Engineer: What surface of the target, an HPr family phosphocarrier protein from an unclassified Paenibacillus, does this 93-residue minibinder cover?

The target sequence is MITIQLKVKSRLHARLCVIISKRAETYLSRMHLSYDGKIAELRSTISLMLLGVQEGSKVQLDVQGADEVLAVAEMQQLLEGLTDEGFGG

The starting binder is SNDVSLEEFRKIITFLKLVVEAIQEVLPDSKGVKSLRDLLNRLAAGGLVGKFNRLARSIIETTISLLDEAGRKSGEAEIFAVLRKDVIKMIKV

The two are predicted to dock like this:
Amino acid sequence: MITIQLKVKSRLHARLCVIISKRAETYLSRMHLSYDGKIAELRSTISLMLLGVQEGSKVQLDVQGADEVLAVAEMQQLLEGLTDEGFGG
Amino acid sequence: SNDVSLEEFRKIITFLKLVVEAIQEVLPDSKGVKSLRDLLNRLAAGGLVGKFNRLARSIIETTISLLDEAGRKSGEAEIFAVLRKDVIKMIKV
Repeated sequence: MITIQLKVKSRLHARLCVIISKRAETYLSRMHLSYDGKIAELRSTISLMLLGVQEGSKVQLDVQGADEVLAVAEMQQLLEGLTDEGFGG
Repeated sequence: SNDVSLEEFRKIITFLKLVVEAIQEVLPDSKGVKSLRDLLNRLAAGGLVGKFNRLARSIIETTISLLDEAGRKSGEAEIFAVLRKDVIKMIKV
């Protein structure tokens, strides 16, 4: 298991939570995000949305599995790089 | 008793308001989006669990219809398809 702390730049609204959960599905590892005493599986869009992660918040990422080294690196890059851009139109 | 708790109601309303926010980014001028958002805000502010239960089918059907419209109009139909599935899952508790 690999555990890291990271900072999320944008509020995790619906679009970003879908992006996170869809990316999480591509890895074998189980992944959880912890914020404000709550925990969410990264594969669950609903759980991520209900975390209520606010702009600039520090979160804990837990990753466990066969590909955990790759998964933690890729998910950290995604989570720290996400921006609050609107949908294309 | 099959009533949702106040906490479950709050989670459902919070989730639906976030879904409507995503729809509104694609459909900013939709009267249907505005009406649904206003209804959800009123339900949340008053803690109106009973009224939500009576309107739940209508709320689900309206949200799904708007998600389908937003998915067709946006370049991100896959994202709206995920949200559509989650609305059905969340409210069928």

Analyst: A mostly helical, nonpolar patch made of A14, V18, I46, M49, L50 and F87, with the basic R11, R15 and K22 alongside. From the binder's first helix, K11 and T14 lie against target L50, F15 against I46 and M49, and L18 against M49, while E21 pairs with R11. Binder E76, in a loop, pairs with target R15. From the fourth helix, I79, V82 and L83 surround target V18, and D86 and M90 meet I46.

Nothing here has been made or tested, and all structures and outcomes are computed. Each design is compared with the template, the best binder so far.

Engineer: How does V19->I + L83->F alter the interaction?

Analyst: It is predicted to be greatly diminished, with no reliable bound structure. Binder V19 only grazes target M49 in the template, while L83 sits against target A14 and V18. Both replacements are larger, so crowding is plausible, but either could be responsible.

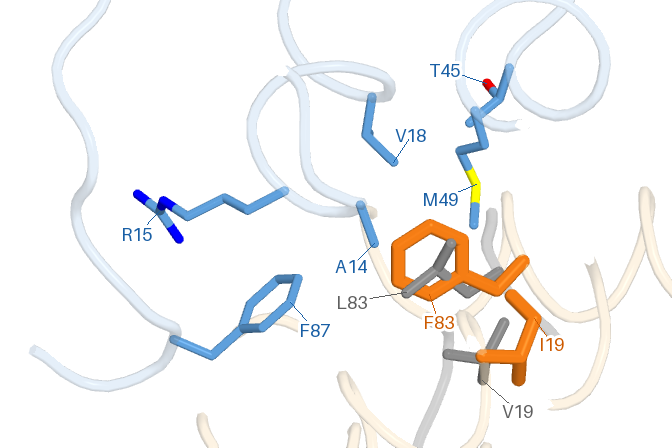
Binder V19->I + L83->F near target A14, V18 and M49, with old side chains gray, new ones orange and target residues blue. In every panel, a dashed line is a polar contact in that particular model; the text goes by what most predictions agree on, which may be fewer bonds.

Engineer: Does E76->Y + V82->I weaken or strengthen binding?

Analyst: It weakens predicted binding sharply, and the complex cannot be placed with confidence. Tyrosine lacks the charge that lets binder E76 pair with target R15, and isoleucine adds bulk where V82 meets target V18 and K22. Either might unsettle the fit.

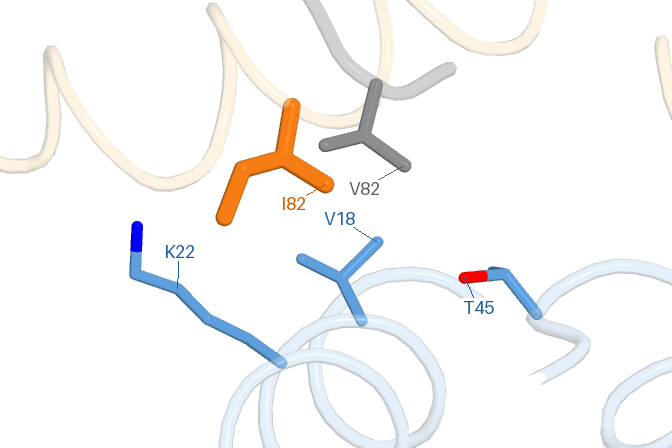
Binder V82->I beside target V18, K22 and T45.

Engineer: Does L18->K + F80->I leave binding unchanged?

Analyst: No, predicted binding goes far down, and the docking is uncertain. Lysine replaces the binder leucine on target M49, bringing positive charge near target R11, which may repel it. Binder F80 has no consistent target contact, so any effect there is probably through the fold.

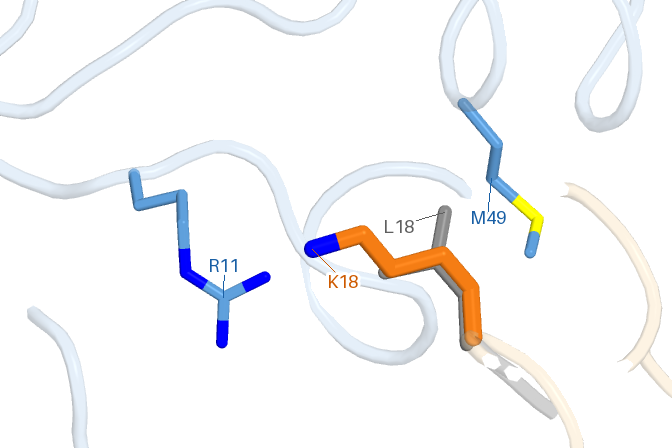
Binder L18->K, overlaid on the template's pose, near target R11 and M49.

Engineer: Before I put D86->S + M90->I on the order sheet, does it hurt binding?

Analyst: No, it is predicted to help greatly, and this design becomes the template. Both binder positions still touch target I46, and binder K89 now joins them. Removing a carboxylate from beside a nonpolar side chain may lower the cost of shedding water, and isoleucine may fit more snugly than flexible methionine. Their separate contributions are unknown.

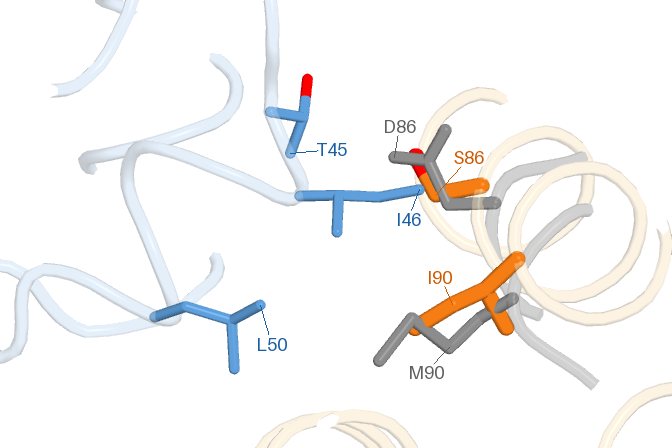
Binder D86->S + M90->I near target T45, I46 and L50.

Engineer: Would L18->E + S86->I be worth keeping?

Analyst: No, modelled binding declines steeply. Binder E18 stays against target M49 and gains a salt bridge to R11. Binder I86 reaches target T45 as well as I46, but binder K89 loses I46. The added contacts may not repay partly burying a charge at 18 or fitting a larger residue at 86.

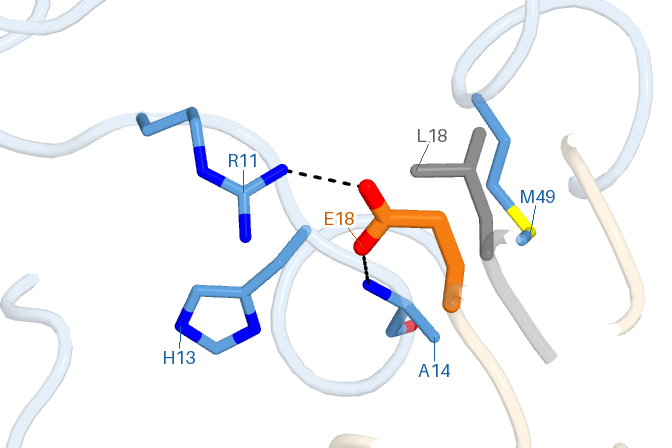
Binder L18->E among target R11, H13, A14 and M49.

Engineer: Hypothetically, would L18->I + E25->A make the binder worse or better?

Analyst: Much worse in the prediction, with no trustworthy binding mode. Isoleucine branches closer to the backbone than leucine, which may spoil the binder's fit on target M49. Alanine also shortens binder E25, which rests on target F87, so leucine's shape is only one candidate explanation.

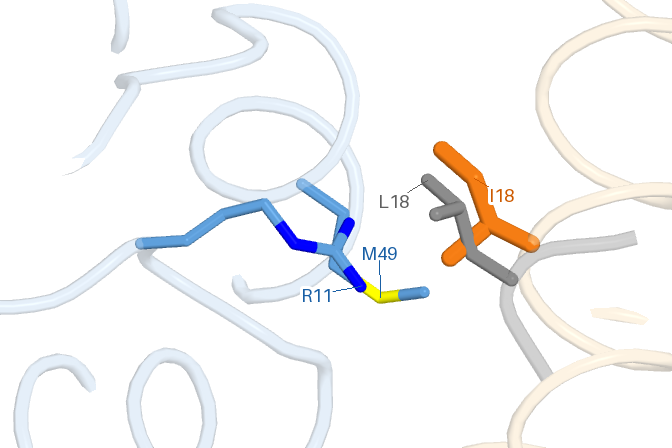
Binder L18->I near target R11 and M49.

Engineer: What does K17->R + I60->K do to the interaction?

Analyst: The predicted interaction is enhanced, and this is the new template, retaining S86 and I90. Neither binder position touches the target consistently, before or after, and binder A22 and V26 lose their contact with target F87. The contacts do not explain the gain.

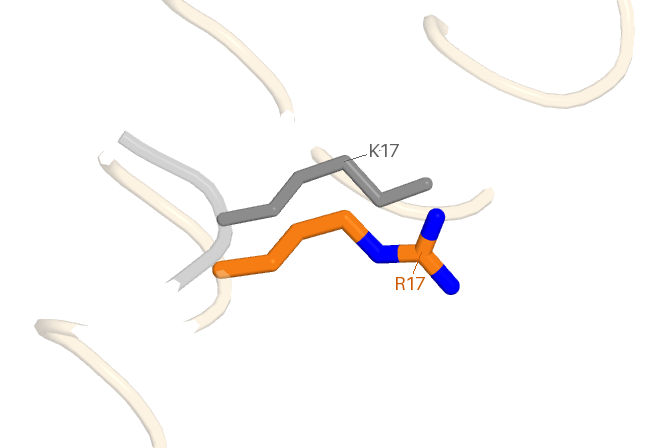
Binder K17->R, with no target residue close enough to be drawn.

Engineer: Is binding weaker or stronger with L18->Y + I79->P?

Analyst: It is predicted to be far weaker. Binder Y18 still meets target M49. Binder P79 keeps target V18 but loses R15, and binder E76 no longer packs against that arginine either. Proline lacks a backbone NH and may distort the fourth helix, though the bulky tyrosine could also contribute.

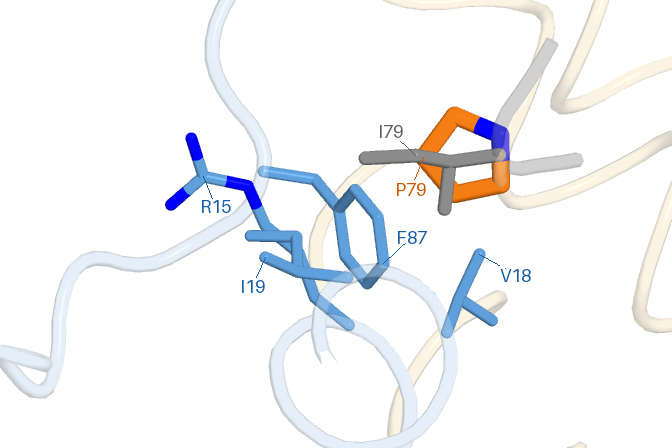
Binder I79->P near target R15, V18, I19 and F87.

Engineer: Does binding stay the same with V19->M + V82->Y?

Analyst: No, computed binding goes down. Binder M19 makes fuller contact with target M49. Binder Y82 keeps target V18 and K22 and hydrogen-bonds to target E25, but gives up the valine's contact with T45. Elsewhere, the binder's own E25 bonds to the backbone of target F87, while binder E76 loses its packing on target R15. The larger side chains may shift the binder rather than seat it better.

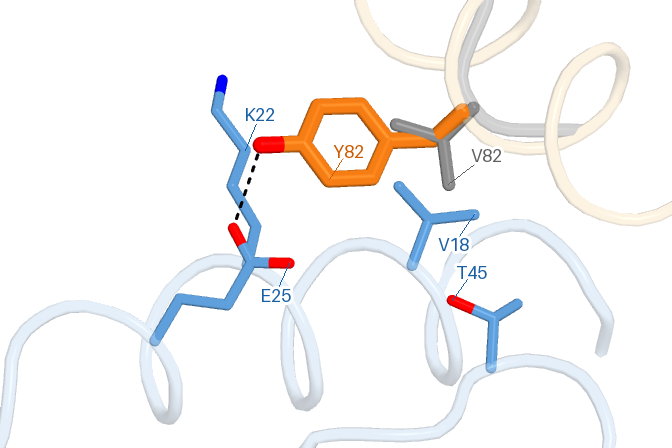
Binder V82->Y near target V18, K22, E25 and T45.

Engineer: Suppose I order K11->G + E76->Y. Does binding suffer?

Analyst: Yes, predicted binding suffers badly. Binder G11 hardly reaches target L50, which the lysine's carbon chain covers, and glycine tends to loosen helices. Binder Y76 keeps target F87 and hydrogen-bonds to the backbone of target G88, but the salt bridge to R15 is gone. Both losses could matter.

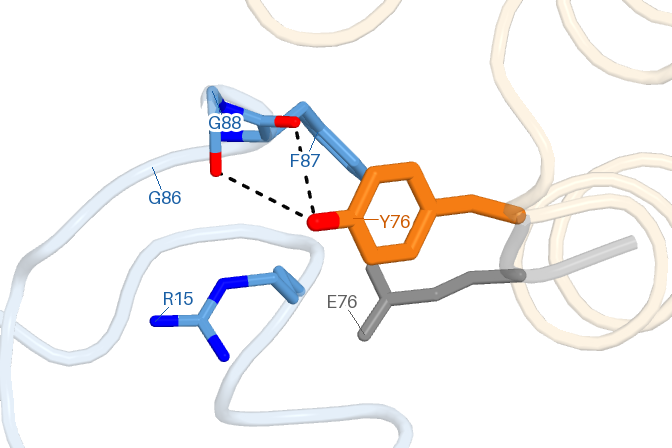
Binder E76->Y near target R15, F87 and G88.

Engineer: If K11->R + F15->L were adopted, would it pay off?

Analyst: Not especially; predicted binding barely changes, so the template stays. Binder R11 lies on target L50 as the lysine does, and binder L15 keeps target I46 and M49. This suggests that a long side chain at 11 and a nonpolar one at 15 suffice, with no need for an aromatic ring.

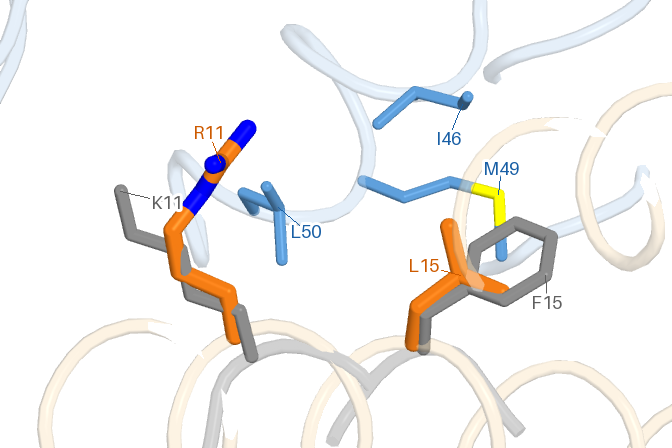
Binder K11->R + F15->L against target I46, M49 and L50.

Engineer: Would L18->F + E21->L make for a worse binder or a better one?

Analyst: Worse, by the prediction. Binder F18 preserves the contact with target M49, but binder L21 cannot form the glutamate's salt bridge to target R11 and makes no lasting contact in its place. That is a plausible cost, although the ring at 18 may also fit less well.

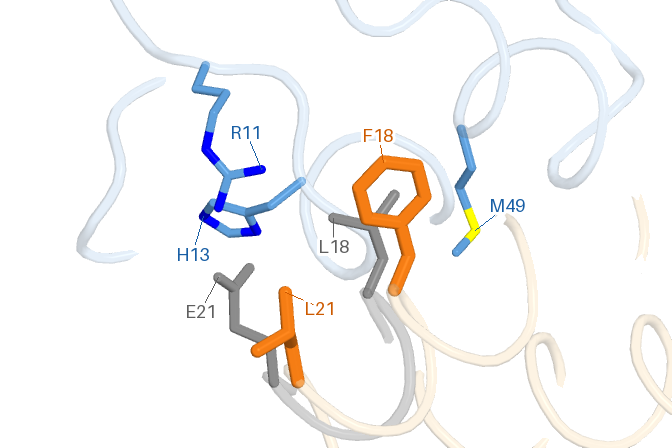
Binder L18->F + E21->L near target R11, H13 and M49.

Engineer: How does the interaction respond to K89->D + I90->V?

Analyst: It is diminished in the model. Binder K89 rests against target I46, whereas the short, charged aspartate no longer engages the target. Binder V90 still touches I46, with one carbon fewer than isoleucine. Together they probably leave that nonpolar side chain less well covered.

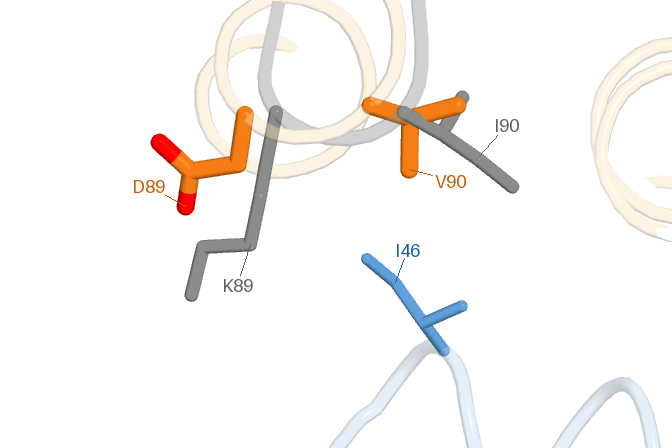
Binder K89->D + I90->V beside target I46.

Engineer: Does E25->R + E76->D strengthen binding or weaken it?

Analyst: Neither; predicted binding is about steady, and the template stands. Binder R25 loses the glutamate's contact with target F87 and sits near the like-charged target R11. Binder D76 gives up packing on target R15 and F87 but keeps the salt bridge to R15. I infer that charge matters more than length at 76, and that these F87 contacts are dispensable.

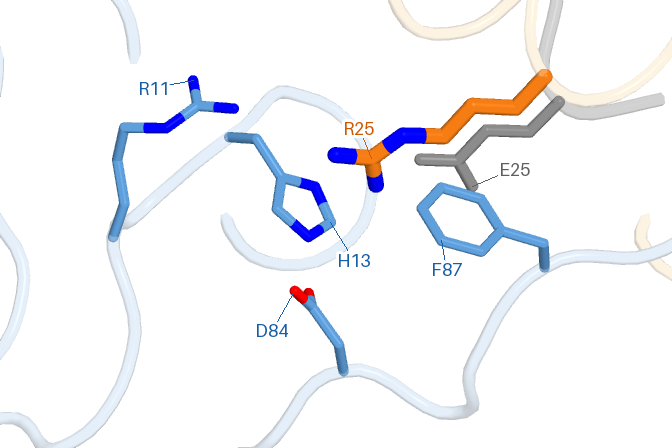
Binder E25->R near target R11, H13, D84 and F87.

Engineer: Is binding unaffected by E76->G + I79->S?

Analyst: No, it is expected to fall. Binder G76 loses both the salt bridge to target R15 and the contact with F87. Binder S79 still touches target V18 but no longer R15. Both substitutions withdraw from the same arginine, and a new contact between binder E78 and target K22 apparently does not compensate.

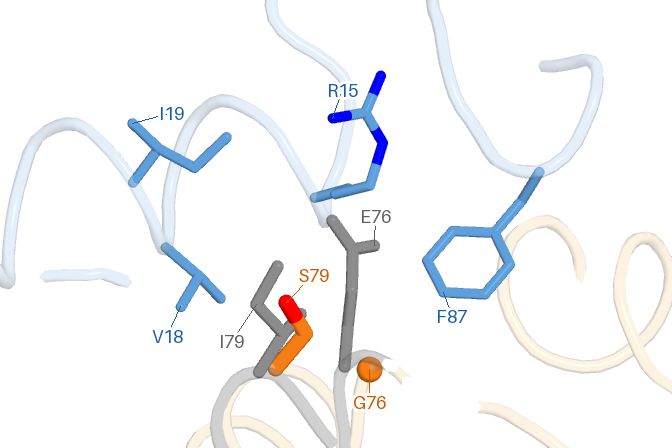
Binder E76->G + I79->S near target R15, V18, I19 and F87.

Engineer: Would ordering A22->Y + E76->I cost me any binding?

Analyst: Yes, the prediction is for weaker binding. Binder Y22 lies against target A14 and R15, where alanine only brushes A14. Binder I76, however, loses the salt bridge to target R15 and scarcely reaches F87. That fits a preference for an acid at 76, though the tyrosine's own effect is unresolved.

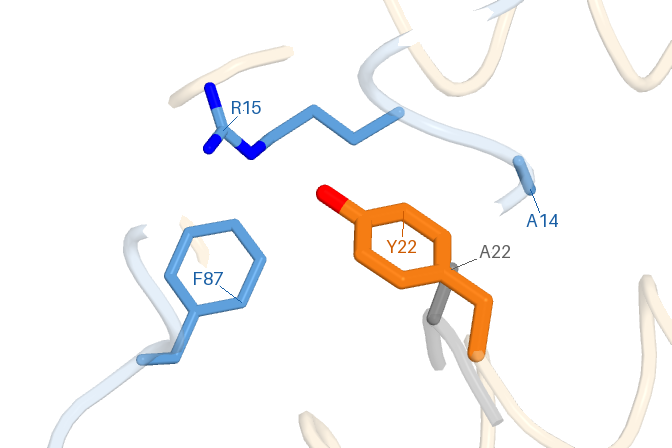
Binder A22->Y near target A14, R15 and F87.

Engineer: Would F15->K + S86->Y be worth adopting?

Analyst: No, predicted binding declines heavily, and no dependable complex emerges. Lysine puts a charge where binder F15 covers target I46 and M49, and tyrosine puts a large ring where binder S86 meets I46. Either could disrupt the packing around that isoleucine.

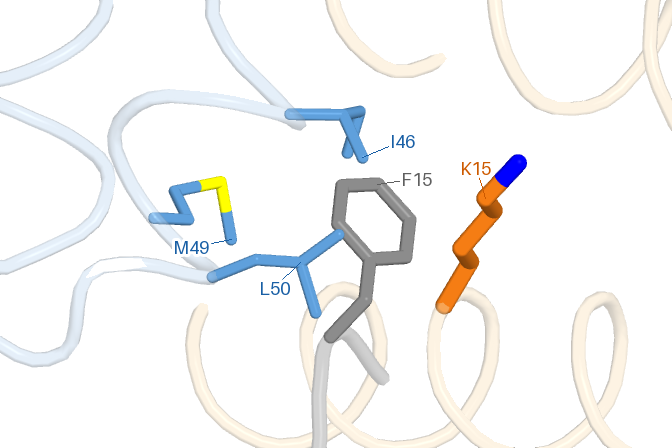
Binder F15->K near target I46, M49 and L50.

Engineer: Which design comes out best overall?

Analyst: The one carrying D86->S + M90->I and K17->R + I60->K. It is predicted to bind far better than the start, with a confidently modelled interface.

Its sequence is SNDVSLEEFRKIITFLRLVVEAIQEVLPDSKGVKSLRDLLNRLAAGGLVGKFNRLARSIKETTISLLDEAGRKSGEAEIFAVLRKSVIKIIKV

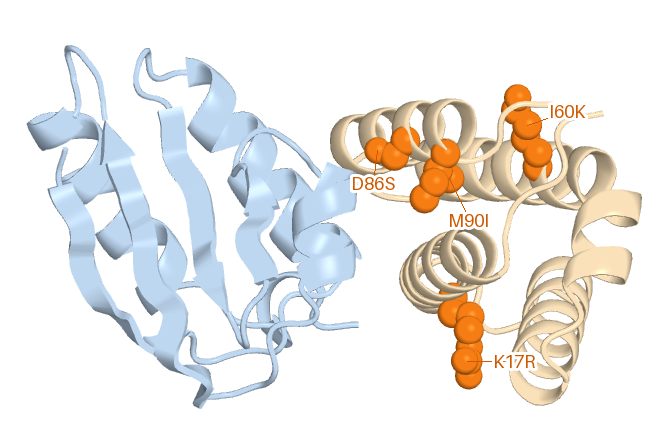
The final complex, with the target pale blue, the binder pale orange and side chains that differ from the start as orange spheres.

Engineer: So what does this target want from a binder?

Analyst: The predictions favor close nonpolar packing flanked by acids, though paired substitutions make each position's preference an inference. Around target I46, they favor a small, uncharged S86 with I90 and the long chain of K89. Across target M49 and L50, they favor phenylalanine or leucine at binder 15, leucine at 18, and lysine or arginine at 11. Around target V18, they favor keeping binder I79, V82 and L83. Target R11 and R15 suit acidic partners: glutamate at binder 21, and glutamate or aspartate at 76.

They argue against charge at binder 15 or 18, extra bulk at 19, 82, 83 or 86, glycine or proline in the contacting helices, and giving up either salt bridge. An added contact alone is no reason to expect tighter binding.